Substitutions in a minibinder against a Mor transcription activator domain-containing protein

The target is a Mor transcription activator domain-containing protein.

Target sequence: MGMTMNIYEKLKPMENDLRLVYKHGGRVACEIFRDLEIYEEYQKSNAPKMERYTFISEQFKISESLVRAIIKQMGKKICS

Starting binder sequence: DLLDLPDEPAENETPEERTLRKAIYVRRGRRIARTLREILADLGDDPEAALFRRFYRRLRRFIHRTKVRFRRRIARGEGSEAALELLNQ

Backbone model:
Amino acid sequence: MGMTMNIYEKLKPMENDLRLVYKHGGRVACEIFRDLEIYEEYQKSNAPKMERYTFISEQFKISESLVRAIIKQMGKKICS
Amino acid sequence: DLLDLPDEPAENETPEERTLRKAIYVRRGRRIARTLREILADLGDDPEAALFRRFYRRLRRFIHRTKVRFRRRIARGEGSEAALELLNQ
Repeated sequence: MGMTMNIYEKLKPMENDLRLVYKHGGRVACEIFRDLEIYEEYQKSNAPKMERYTFISEQFKISESLVRAIIKQMGKKICS
Repeated sequence: DLLDLPDEPAENETPEERTLRKAIYVRRGRRIARTLREILADLGDDPEAALFRRFYRRLRRFIHRTKVRFRRRIARGEGSEAALELLNQ
């Protein structure tokens, strides 16, 4: 597991490329940028998980269940 | 690094400079597409893959359309060989 990366770790280093492609290259899904930011907010907080889901859902104006799904998705380990 | 061009085009950008800038955006898009392929291969038919599948499809379409446009411009003598080189890397 230490040699595999999660989805966040794969996408974060290319965030600037994503923004340039979005800005100049067509309609790329904006949700990627939101999801990266949500994962970062979750990771930097010391609060209990349920409290994190709540304040992130209020901050980003989405449901708590969607926040939980995003965190689970971005933290999913993948085999390259 | 070929990817150090400014994010915004210059006001008096020449057609050749515009072509090179667009080729750089495509090359950056190809790097992203490679990563998306890895994610999608691991996720398989997982419903959570829908976002990445949609993103990948749109990105591949952008790359394809841009390469076709560049090849047409080269054939007409209007293109940049430097830009085509970037697209073929």

Every structure and outcome here is computed rather than measured, with each effect judged by comparing predicted interfaces.

The binder's F55, in its second helix, rests against target L18, V28 and I32. How is F55L expected to compare with the starting design? Binding is likely improved, and this variant becomes the parent sequence. Leucine keeps target L18 and reaches A29, while binder F52 and L59 gain target L11 and V21 respectively. Removing the rigid ring may let the helix settle better against this hydrophobic surface.

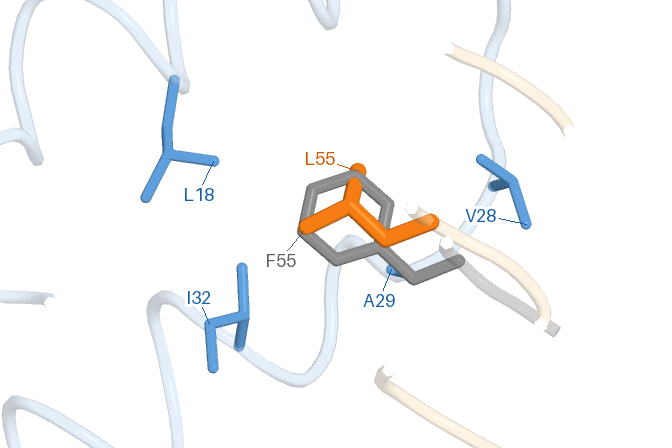
F55L beside target L18, V28, A29 and I32, with the old side chain gray, the new one orange and target residues blue. Only one of the repeated predictions is pictured each time, with dashes for its possible hydrogen bonds; the text goes by what most predictions agree on, which may be fewer bonds.

What does E48R do to affinity, given that binder E48 hydrogen-bonds through its backbone to target Q73? No discernible effect is predicted, so E48 stays. Arginine lies against target Q73 and forms a salt bridge with D35, but it also approaches the target's positive R34. The attraction and repulsion may cancel.

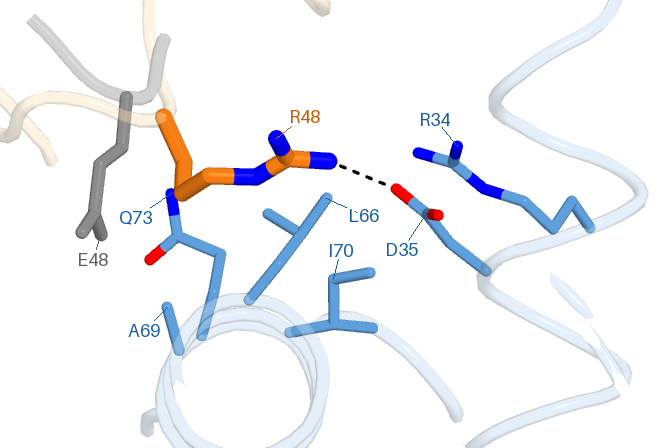
E48R among target R34, D35, L66, A69, I70 and Q73.

In the binder's first helix, R28 forms a salt bridge with target D17, and L43 leans on target K76. Is R28Y+L43M a good idea or a bad one? A bad one: predicted binding drops, and neither substitution is kept. Tyrosine touches target D17 and L20 without pairing charges, and methionine only grazes target I7, Q73 and K76. Either the missing salt bridge or the looser packing could be responsible.

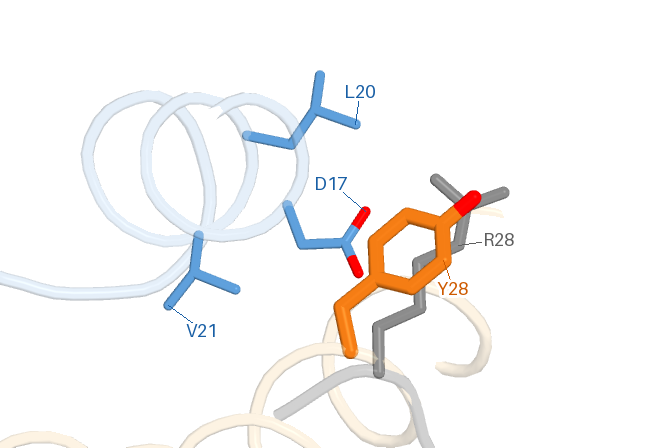
R28Y beside target D17, L20 and V21.

Binder T35 sits in the first helix against target K10 and M14. Would T35M outcompete the parent sequence? No, it is predicted to lose, and T35 remains. Methionine touches the same residues, but contacts shift along the binder's second helix, where L59 loses target V21. The longer side chain may be nudging the binder out of position.

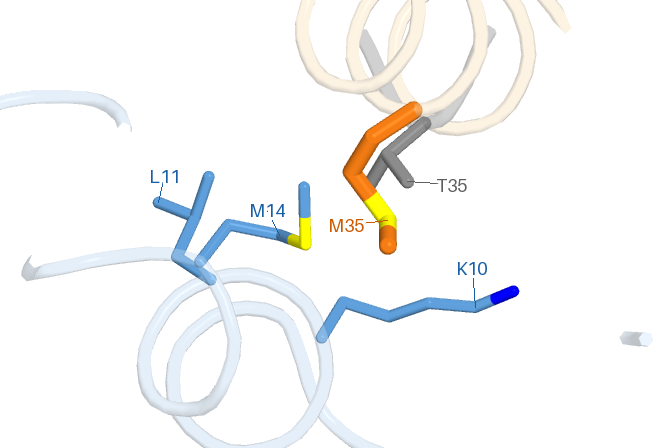
T35M beside target K10, L11 and M14.

How does F62L rate, when binder F62 in the second helix covers target V21, H24 and G25? Most likely harmful to predicted binding, so it is set aside. Leucine retains only G25, and binder L59 and R31 lose their contacts with target V21 and M14. The broad ring probably spans this patch in a way leucine cannot.

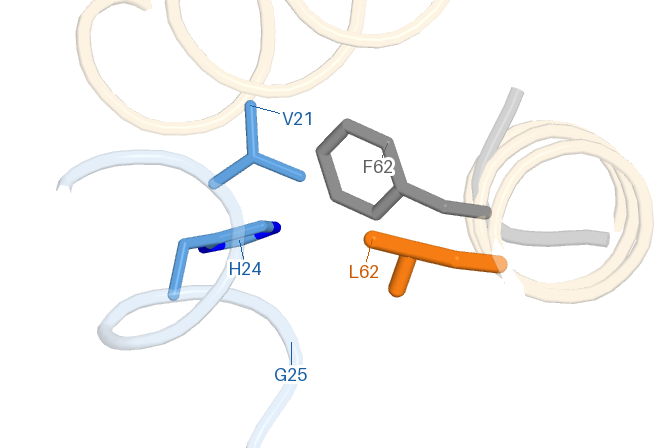
F62L beside target V21, H24 and G25.

In a loop near the binder's N-terminus, D7 lies against target K23 and forms a salt bridge with it. What is the expected outcome of D7E? Binding is likely comparable to that of the parent sequence, which stands. Glutamate exchanges the K23 interaction for contact with target L20 and a backbone hydrogen bond to target H24. The loop seems to have alternative arrangements of similar value.

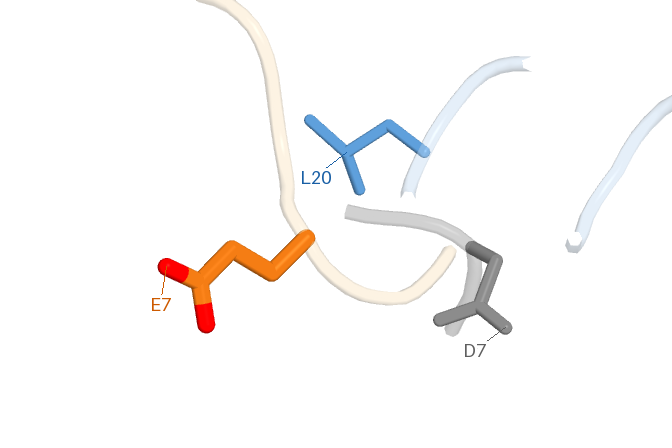
D7E near target L20, with the old binder laid onto the new pose.

Binder R58, in the second helix, touches target V28. How does R58G affect affinity? Predicted affinity increases, and G58 joins the parent sequence. Glycine merely brushes target R27, but binder L55 now reaches target V28 and F62 reaches target G26, while L43 loses target K76. Although glycine usually destabilizes a helix, removing a long, positive side chain near R27 may let its neighbors approach this target loop.

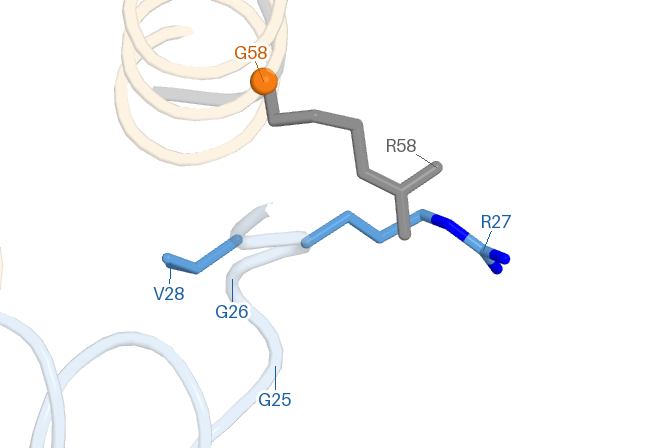
R58G beside target G25, G26, R27 and V28.

Binder E48 now has a salt bridge to target K76 as well as its backbone bond to Q73. Is E48Y a good idea? No, modelled binding falls, and the glutamate is retained. Tyrosine rests on target I70 and Q73 but makes neither polar interaction. Since arginine is tolerated here, this position may prefer a flexible, charged side chain that can find a salt bridge.

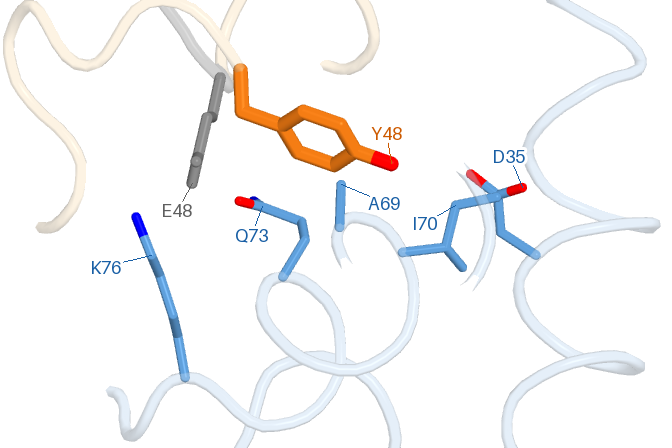
E48Y among target D35, A69, I70, Q73 and K76.

With binder L55 nestled against target V28, A29 and I32, would L55M outcompete the parent sequence? Plausibly not; the predictions are evenly matched, and leucine stays. Methionine touches the same target residues, suggesting that either aliphatic side chain can fit where the original aromatic ring does less well.

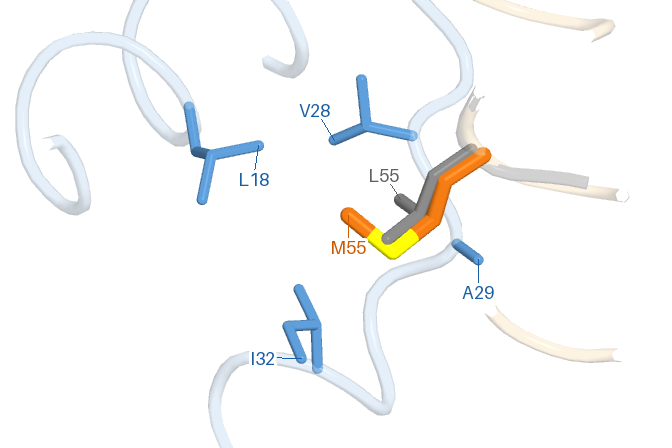
L55M beside target L18, V28, A29 and I32.

How does T35V rate, at the binder threonine that meets target K10 and M14? Most likely neutral for predicted binding, so the parent sequence is unchanged. Valine has nearly the shape of threonine and preserves both contacts. Taken with T35M, this suggests that compact size matters more here than the hydroxyl group.

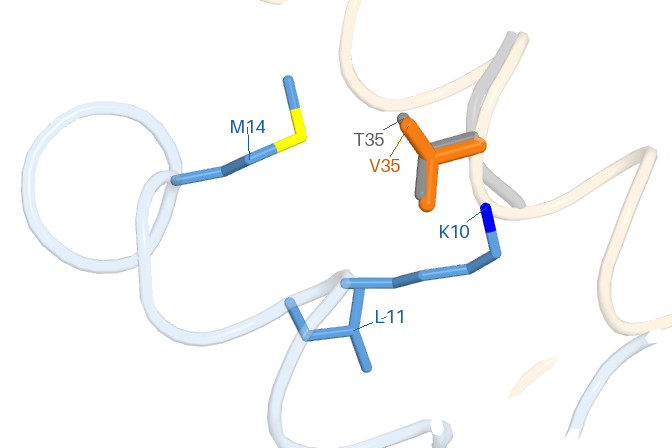
T35V beside target K10, L11 and M14.

The binder's I32, in the first helix, contacts target M14, D17 and L18, while its F70, in the second, has no lasting contact with the target. What is expected of I32A+F70T? Binding is likely much improved, and both substitutions are carried forward. Alanine touches only target M14, and T70 stays off the interface. Binder R28 gains target L20 and a hydrogen bond to the backbone of N16, and binder L36 reaches M14, though some contacts elsewhere are lost. A smaller residue at 32 may let the first helix sit closer, but this variant cannot separate the two substitutions.

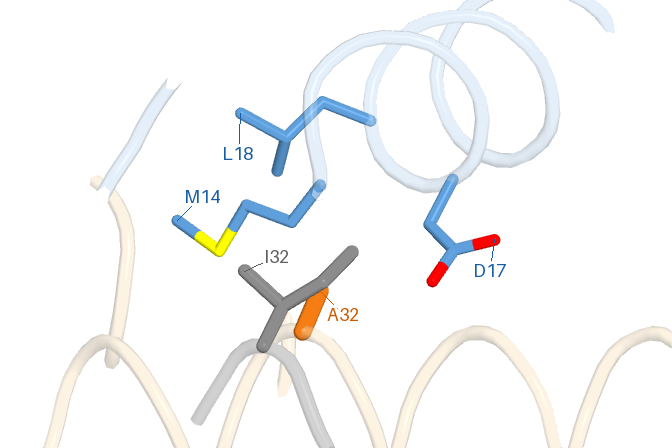
I32A beside target M14, D17 and L18.

Binder E38 forms a salt bridge with target K10, and F62 now lies over target V21, H24 and G26. What does E38Q+F62L do to affinity? Computed affinity decreases sharply, and the pair is dropped. Glutamine has no stable partner, although binder D42 takes up a salt bridge with K10. Leucine touches target V21, Y22 and G25 but leaves H24 and G26. F62L is unfavorable alone in an earlier parent sequence, so it probably contributes; the share due to E38Q is unknown.

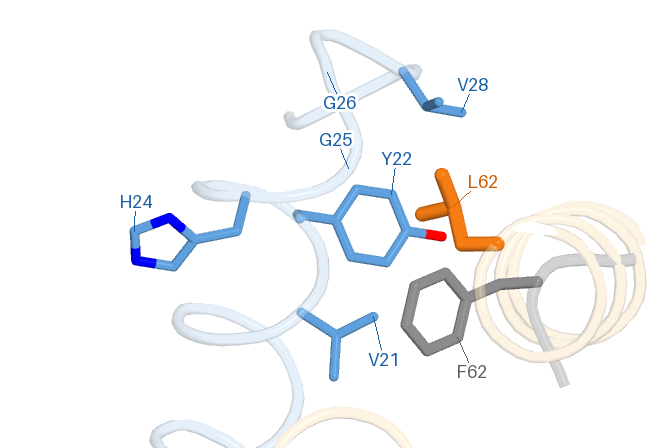
F62L among target V21, Y22, H24, G25, G26 and V28.

Binder R28 engages target N16, D17 and L20, and A32 sits against target M14. Is R28D+A32K a good idea or a bad one? A very bad one: predicted binding drops steeply, and the parent sequence stands. The variant cannot be placed reliably on the target, so there are no contacts to explain the result. Aspartate may repel D17 and lysine may crowd M14, but neither can be singled out.

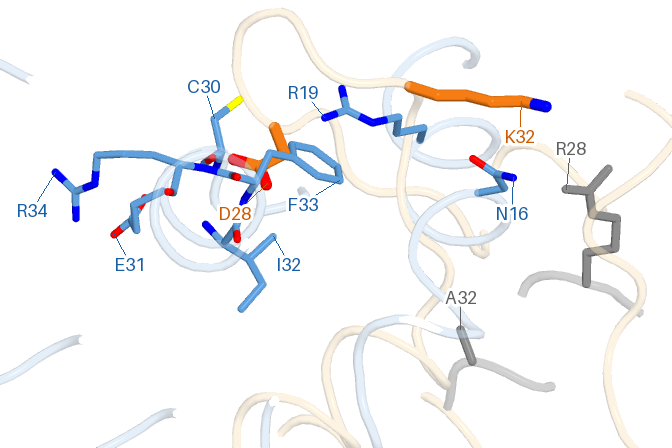
R28D+A32K laid onto the earlier design's pose, with target N16, R19, C30, E31, I32, F33 and R34.

Would F62D, which replaces the binder ring resting on target V21, H24 and G26, outcompete the parent sequence? No, it is predicted to lose by a wide margin, and F62 is kept. Aspartate touches only target R27, and the hydrogen bonds from binder D42 and E48 to target C79 and Q73 disappear. A small, charged group is probably a poor cover for this partly nonpolar patch.

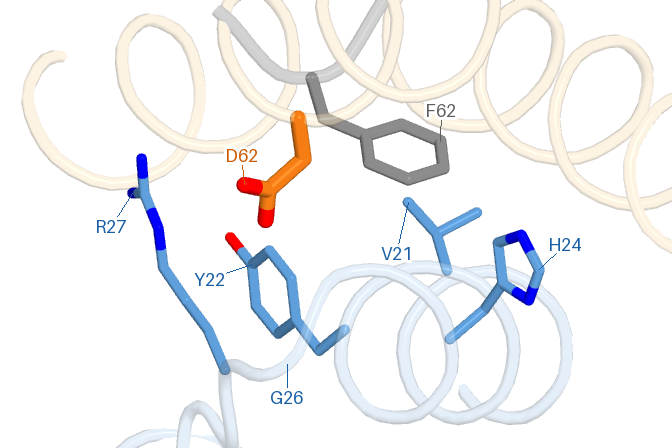
F62D among target V21, Y22, H24, G26 and R27.

Binder A32 touches only target M14. How does A32V rate? Most likely harmful to modelled binding, so alanine remains. Valine reaches target M14, D17 and L18, as isoleucine does, but binder T35 and L36 lose M14, and R28 loses its bond to target N16. This single substitution supports the inference that a small residue at 32 helps by making room for its neighbors.

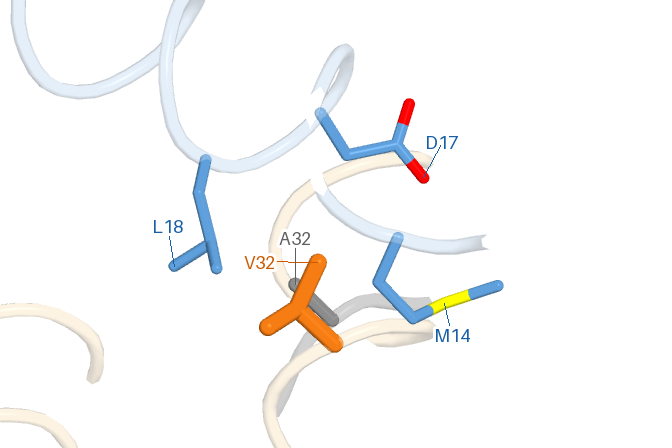
A32V beside target M14, D17 and L18.

In the binder's first helix, Y25 lies against target L20 and H24 and hydrogen-bonds to the histidine. How is Y25W expected to fare? Binding is likely comparable, and tyrosine stays. Tryptophan covers the same residues without the hydrogen bond, while binder D7 bonds to H24 and replaces E8 as the partner of target K23. Either ring seems to serve, perhaps because the binder's loop compensates.

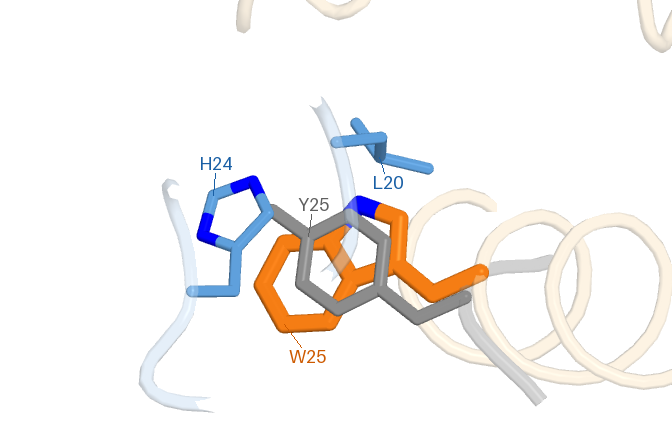
Y25W beside target L20 and H24.

Which design ranks best overall? The one carrying I32A+F55L+R58G+F70T, which is predicted to bind far better than the start and has a confidently modelled interface.

Its sequence: DLLDLPDEPAENETPEERTLRKAIYVRRGRRAARTLREILADLGDDPEAALFRRLYRGLRRFIHRTKVRTRRRIARGEGSEAALELLNQ

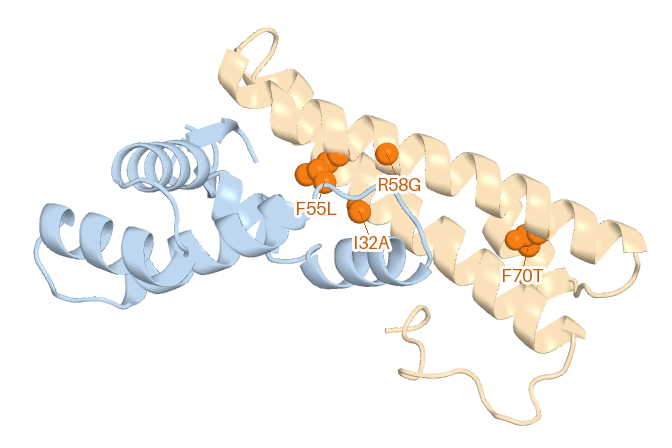
The whole final complex, with the target pale blue, the binder pale orange and the side chains that differ from the start as orange spheres.

What does this target want from a binder? The predictions favor two helices that present a close-fitting hydrophobic face. On the first, binder A32, T35 and L36 gather around target M14, with I39 and L43 meeting target L11 and I7. On the second, binder F52, L55, L59 and F62 cover a surface running from target I7 to the loop around G26. Charged residues complete the modelled interface: binder R28 and R31 pair with target D17, E38 with target K10, D46 with target K76 and R54 with target E31.

The favored binder side chains are alanine at 32, threonine or valine at 35, leucine or methionine at 55, glycine over arginine at 58, and phenylalanine at 62. There is latitude for either acid at 7, tyrosine or tryptophan at 25, and glutamate or arginine at 48. The predictions argue against added bulk at 32 or 35, tyrosine at 48, and leucine or aspartate at 62. Keeping R28 and E38 also looks prudent, although each is replaced only alongside another substitution.